# Fitting a nanobody to a helical surface of a DUF2789 protein

A surface that mixes hydrocarbon with polar groups poses a double problem: a binder must cover the former while replacing the hydrogen bonds that the latter made with water. This site, on a DUF2789 domain-containing protein from Gammaproteobacteria, presented leucines and isoleucines among asparagines and charged residues.

Target sequence: MDRSNHTLACLFSQLGLDNKDTYINDFINKNKGIPADIHLANAGIWNQSQAEFLTQAIAEDSDWAEVVDSLDNLLR

Starting nanobody: QVQLQESGGGLVQAGGSLRLSCAASGTFSSILEDGWYRQAPGKERELVASIILGEFTNYADSVKGRFTISRDNAKNTVYLQMNSLKPEDTAVYYCAVKAYPSRRSREGDWYWGQGTQVTVSS

The two are predicted to dock like this:
């Protein structure tokens, strides 16, 4: 798959979230502060399906891995 | 690996303008977040403005409408245009960048400038 087309908005849509710029910006600002010792998927802000997707995207080095890493870093 | 060089601070009269620049150099892959922070004496460092992924801008309420953050990707430089300056804006202003140090990195690192003094006289 072409990784260059996976944007943060695409990820939010894939997670079943609103993908408008204002929503994404608000989401990041509201949820910043995940402790360094907590994995993204275990941060307590995700439902079960979202957590599973995030875990698999990283563990399997999927086409989503780069944008998930970006979100992870932005939330810390 | 990333070094930040701030410039543009100084003394200015109330109502005046300054433009801060922060040039990034060194080896890094992609930028996650750019920001300007400030710290007045006896106060905690606070966010002034940020750009997330080069797209999403954020401003502190106290500067909204007066300050503008922008980025020139060709120069790897982030700017803070400060208009209608007030004595309350007096602080040391710090540039901060969160960036991946390499394409293989999965953790972004924060890099900070040394700070530039902005003093607004009444």

All structures and effects came from a structure prediction model and its assessment of the interface, not from experiment. Each design was made from the best one so far, called the parent sequence. Numbering is sequential along each chain and follows no antibody scheme.

## 1. Ile52Thr, Phe56Tyr, Lys98Asp

In CDR2, Ile52 lay against target Ile28 and Leu74, and Phe56 against target Asp21, Ile24 and Asn25. In CDR3, Lys98 hydrogen-bonded to the backbone of target Asn73. Where these mutations were made, predicted affinity slipped. No reliable pose emerged, but threonine offers less hydrocarbon, and aspartate cannot replace lysine as a hydrogen-bond donor.

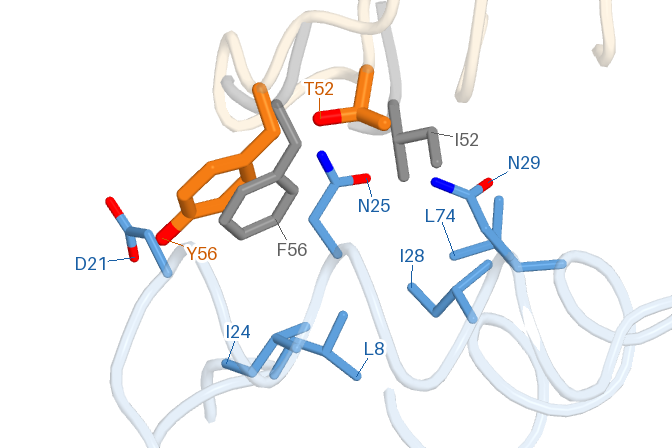
Phe56Tyr and Ile52Thr overlaid on the parent pose near target Ile24, Ile28 and Leu74, with old side chains gray, new ones orange and target residues blue. Each close-up shows one of several predicted models, with close polar atoms joined by dashes; some don't hold up in repeat predictions, and the text doesn't count them.

## 2. Glu33Leu, Phe56Leu, Arg106Lys

Glu33 and Arg106 formed salt bridges with target Lys32 and Asp69, respectively, while Phe56 covered target Ile24. In simulations, the variant was predicted to bind less favorably than the parent sequence. Its placement was uncertain; losing a carboxylate and an aromatic ring may have contributed.

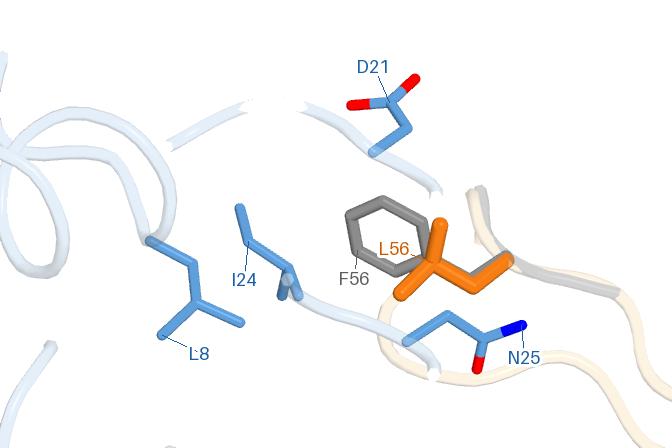
Phe56Leu overlaid on the parent pose beside target Asp21, Ile24 and Asn25.

## 3. Lys98Tyr, Glu107Arg, Asp109Tyr

Lys98 bonded to target Asn73, Glu107 grazed it, and Asp109 had no stable partner. By the model's reckoning, this variant was a weaker binder. Without a dependable pose, the effects of added bulk and altered charge remained unexplained.

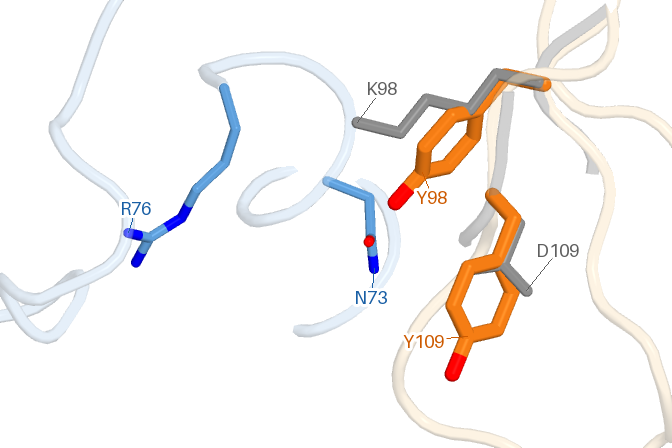
Lys98Tyr and Asp109Tyr overlaid on the parent pose near target Asn73 and Arg76.

## 4. Leu32Phe, Tyr100His, Arg106Phe

The binder's Leu32 rested on target Ser70 and Asn73, and both Tyr100 and the Arg106 backbone hydrogen-bonded to that asparagine. Adding these mutations was expected to weaken binding. The geometry was unresolved, although phenylalanine could not have kept arginine's salt bridge to target Asp69.

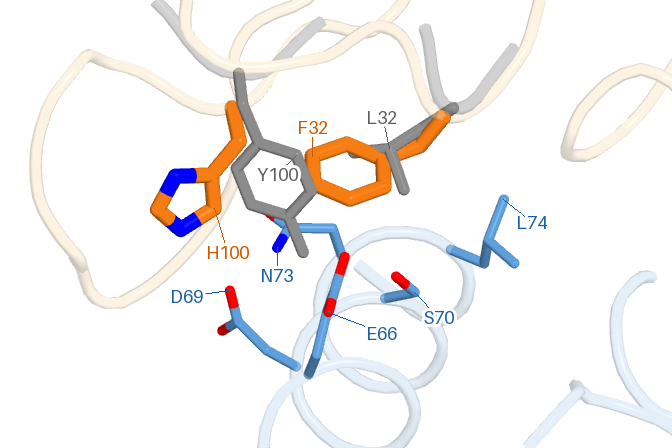
Leu32Phe and Tyr100His with target Asp69, Ser70 and Asn73.

## 5. Phe56Tyr, Lys98Gln, Glu107Tyr

Phe56 lay across target Asp21, Ile24 and Asn25, while Lys98 bonded to target Asn73 and Glu107 brushed it. With these mutations, predicted affinity climbed, and the design became the parent sequence. Tyr56 kept the same neighbors, and Gln98 and Tyr107 made only glancing contacts, leaving the gain unexplained. Phe56Tyr had also appeared in design 1, so the accompanying mutations evidently mattered.

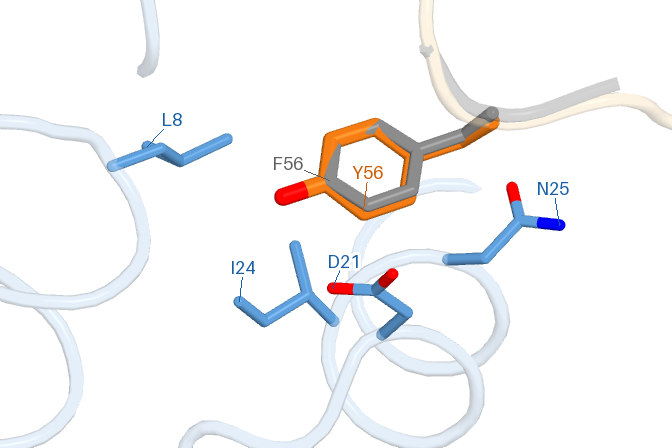
Phe56Tyr with target Leu8, Asp21, Ile24 and Asn25.

## 6. Thr57Lys, Tyr100Gly, Arg103Pro

The Thr57 backbone hydrogen-bonded to target Asn25, and Tyr100 to target Asn73 and the Ser70 backbone; Arg103 had no lasting contact. The variant was computed to bind more favorably than the parent sequence, and all three mutations were kept.

The pose shifted. Lys57 only skimmed the target, and neither Gly100 nor Pro103 engaged it. Target Asn25 lost its bond to Asn58 and its packing with Tyr56, but gained a bond to Ser50 and packing with Ile52. The binder's Leu32 left target Ser70, and Glu33 bonded to target Asn29. Reshaping CDR3 may have allowed a better overall seating.

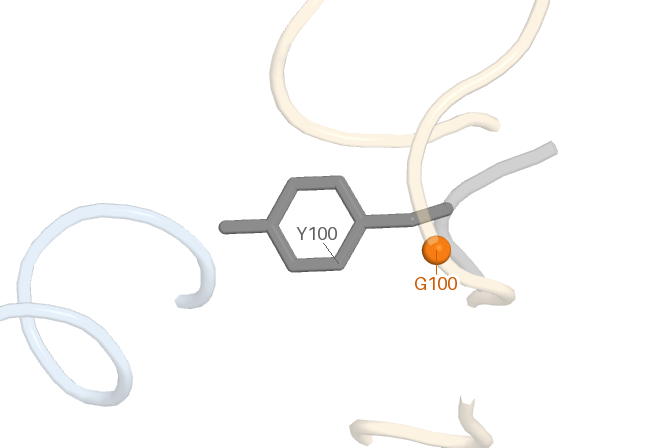
Tyr100Gly, with the old binder overlaid on the new pose and no target residue near enough to draw.

## 7. Ile52Met, Lys57His, Tyr107Asn

Ile52 now sat against target Asn25, Ile28 and Leu74, and Tyr107 against target Ala36, Asn73 and Arg76; Lys57 was peripheral. The model judged this variant a far weaker binder. It could not be placed reliably, perhaps because isoleucine's branched shape or tyrosine's broad face was needed.

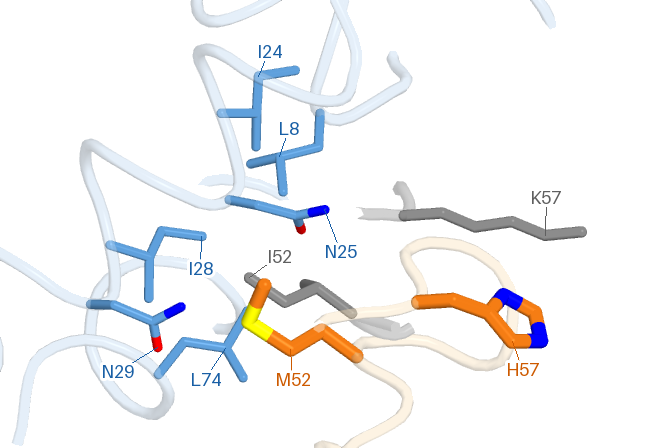
Ile52Met and Lys57His with target Asn25, Ile28 and Leu74.

## 8. Ser50Arg, Leu53Ala, Tyr56Ser

Ser50 bonded to target Asn25, and Leu53 touched target Leu74. Tyr56 nestled among target Leu8, Ala9, Asp21 and Ile24, hydrogen-bonding to the backbone of the first two. These mutations were predicted to make binding much weaker. No trustworthy pose resulted; two truncations probably removed packing, while arginine may have crowded the interface.

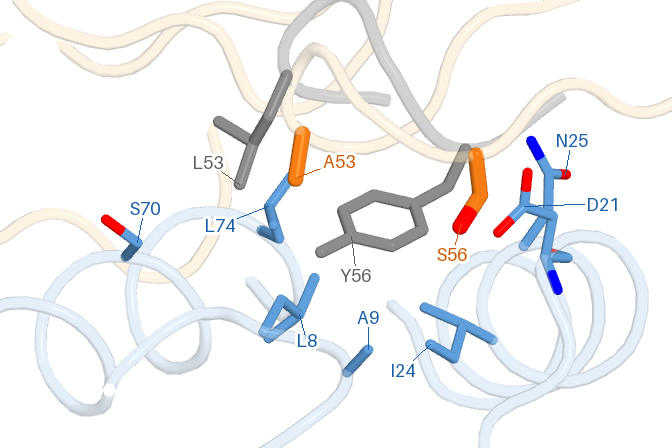
Tyr56Ser and Leu53Ala overlaid on the parent pose near target Leu8, Ala9, Ile24 and Leu74.

## 9. Tyr56Phe, Ala99Val, Tyr107Arg

Tyr56 bonded to the target backbone, Tyr107 leaned on target Ala36, Asn73 and Arg76, and Ala99 lacked a steady partner. Where all three were replaced, computed affinity fell sharply. The pose was uncertain, but plausible costs were the missing hydroxyl at position 56 and a positive charge near target Arg76.

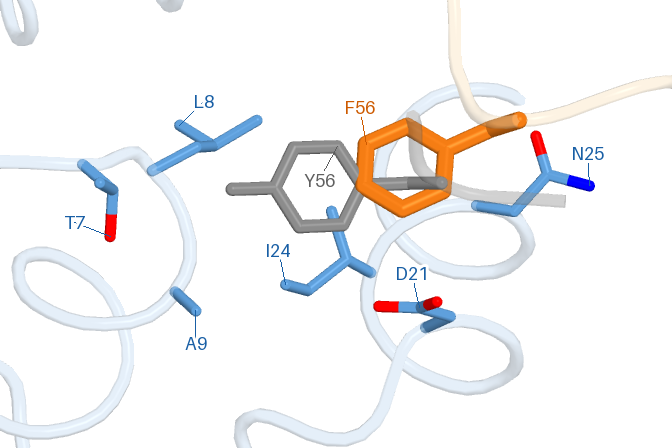
Tyr56Phe with target Thr7, Leu8, Ala9 and Ile24.

## 10. Glu33Ala, Leu53Tyr, Tyr56Lys

Glu33 engaged target Asn29 and Lys32, while Leu53 and Tyr56 covered target Leu74 and Leu8, respectively. In simulations, the variant was predicted to bind far less favorably. It found no convincing pose. Alanine eliminated the salt bridge, and the other replacements may have fitted the nonpolar patch poorly.

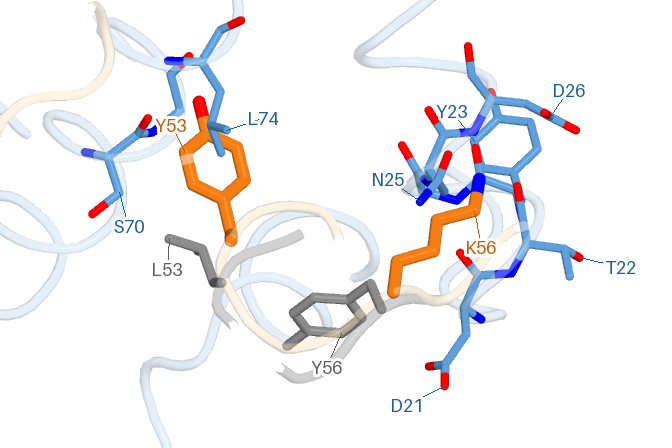
Tyr56Lys and Leu53Tyr overlaid on the parent pose near target Asp21, Ile24, Ser70 and Leu74.

## 11. Tyr56Phe, Lys57Thr, Tyr107Arg

Tyr56 lay by target Leu8 and Ala9, Tyr107 by target Arg76, and Lys57 grazed target Asp21, Thr22 and Asn25. By the model's reckoning, the variant was much weaker. New contacts could not be assigned. The resemblance to design 9 implicated the shared tyrosine replacements, without separating them.

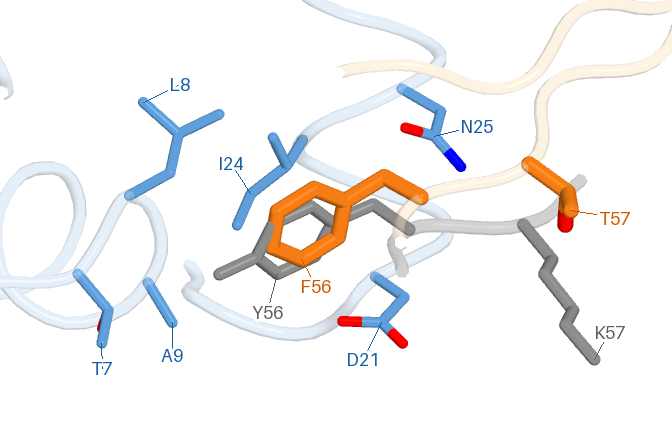
Tyr56Phe and Lys57Thr with target Leu8, Ala9, Asp21 and Asn25.

## 12. Ser30Lys, Asn58Gly, Ala99Val

Asn58 touched target Thr22 and Asn25 and hydrogen-bonded to target Asp26; Ser30 and Ala99 had no persistent contacts. Adding these mutations was predicted to make binding much tighter, and this design became the parent sequence.

Lys30 hydrogen-bonded to target Ser70, Gly58 scarcely reached target Asn25, and Val99 remained unengaged. Framework Leu47 settled onto target Asn29, and Pro101 onto target Asn73. Lysine's reach and the room left by glycine may both have helped, though neither was tested alone.

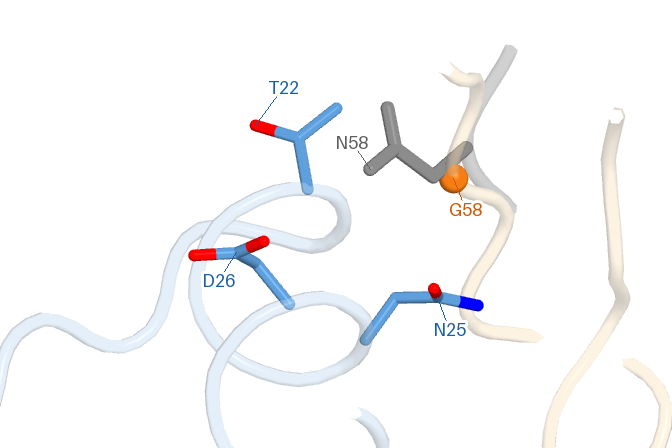
Asn58Gly with target Thr22, Asn25 and Asp26.

## 13. Leu53Met, Gly58Ser, Gln98Gly

Leu53 fitted among target Leu8, Ser70 and Leu74, and Gly58 bordered target Asn25. Gln98 now hydrogen-bonded to target Lys32 and the Asn73 backbone. With these mutations, predicted affinity dropped steeply. Met53 lost target Leu8, Gly98 made neither bond, and Ser58 pressed on target Asn25. Target Asn29 also lost its bond to Glu33 and its contact with Leu47, suggesting a cumulative cost.

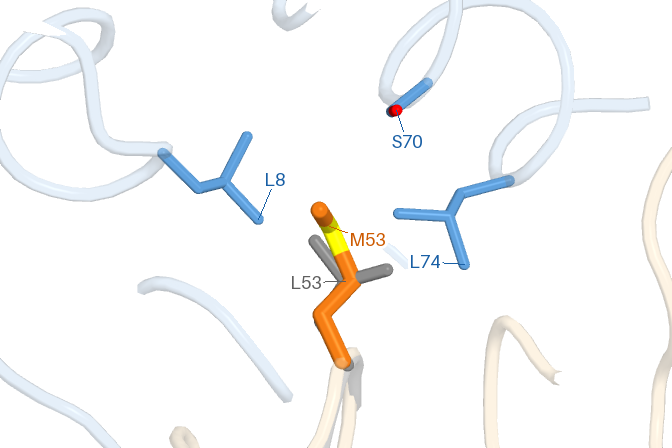
Leu53Met with target Leu8, Ser70 and Leu74.

## 14. Tyr56Leu, Gln98Tyr, Arg106Gln

Tyr56 bonded to the backbone of target Ala9, Gln98 bridged target Lys32 and Asn73, and Arg106 merely brushed the latter. The variant was computed to bind far less favorably. Leu56 kept much of the packing but lost target Ala9, Tyr98 lost target Lys32, and Gln106 stayed marginal. The contacts of Lys30 and Pro101 also disappeared. Packing apparently could not compensate for the missing hydrogen bonds.

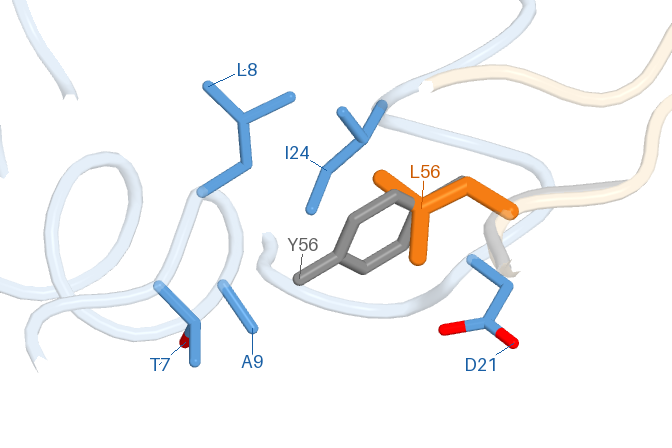
Tyr56Leu with target Leu8, Ala9, Asp21 and Ile24.

## 15. Glu33Asp, Leu53Ile, Pro103Ser

Glu33 linked target Asn29 and Lys32, Leu53 touched target Leu8, Ser70 and Leu74, and Pro103 had no regular partner. The model rated this variant a weaker binder. The shorter Asp33 kept the salt bridge but lost target Asn29, while Ile53 kept both leucines but lost target Ser70. Reach and branching thus seemed to matter even with chemistry conserved.

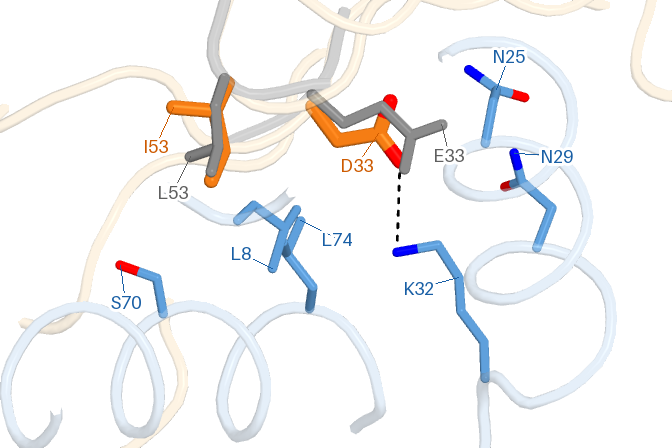
Leu53Ile and Glu33Asp with target Leu8, Asn29, Lys32, Ser70 and Leu74.

## 16. Tyr56Arg, Arg104Lys, Gly108Leu

Of the residues replaced, only Tyr56 held steady contacts, around target Leu8, Ala9 and Ile24. These mutations were expected to weaken binding greatly. No pose was secure; arginine may have suited the nonpolar patch poorly, or leucine may have restricted CDR3.

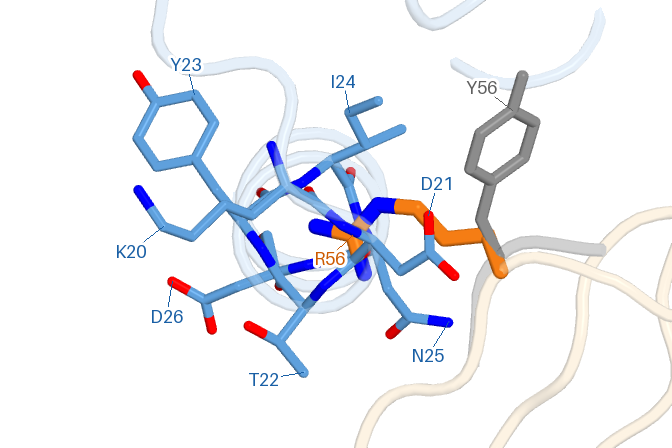
Tyr56Arg overlaid on the parent pose near target Asp21, Ile24 and Asn25.

## The resulting binder and the target's preferences

Design 12 was the best overall, predicted to bind far better than the starting nanobody. It carried Ser30Lys, Phe56Tyr, Thr57Lys, Asn58Gly, Lys98Gln, Ala99Val, Tyr100Gly, Arg103Pro and Glu107Tyr.

Final sequence: QVQLQESGGGLVQAGGSLRLSCAASGTFSKILEDGWYRQAPGKERELVASIILGEYKGYADSVKGRFTISRDNAKNTVYLQMNSLKPEDTAVYYCAVQVGPSPRSRYGDWYWGQGTQVTVSS

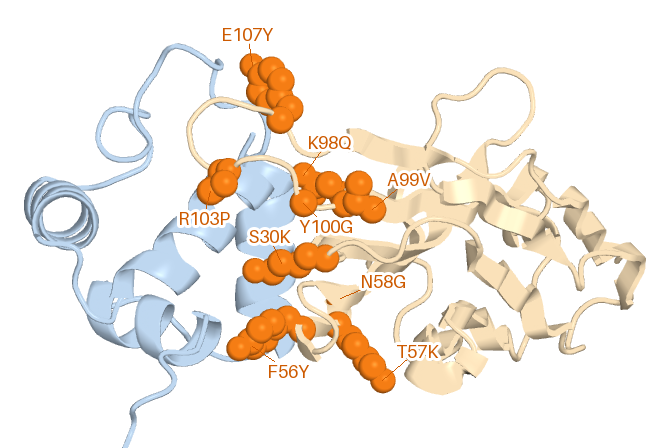
The final complex, with the target pale blue, the binder pale orange and side chains that differ from the start as orange spheres.

Because mutations came in groups, preferences at single positions remained inferences. The predictions favored branched aliphatic residues, Ile52 and Leu53, over target Leu8, Ile28 and Leu74, with the binder's Leu32 alongside. They favored Tyr56, whose ring covered target Leu8 and Ile24 while its hydroxyl could reach the target backbone, and Tyr107 against target Ala36 and Arg76.

Around this core they favored polar groups of suitable reach: Glu33 for target Asn29 and Lys32, Gln98 for target Lys32 and Asn73, Ser50 for target Asn25, and Lys30 for target Ser70. Glycine at binder positions 58 and 100 accompanied gains despite surrendering contacts. The predictions disfavored combinations that replaced either tyrosine, shortened Glu33, altered the aliphatic pair, or put positive charge at binder positions 50, 56 or 107.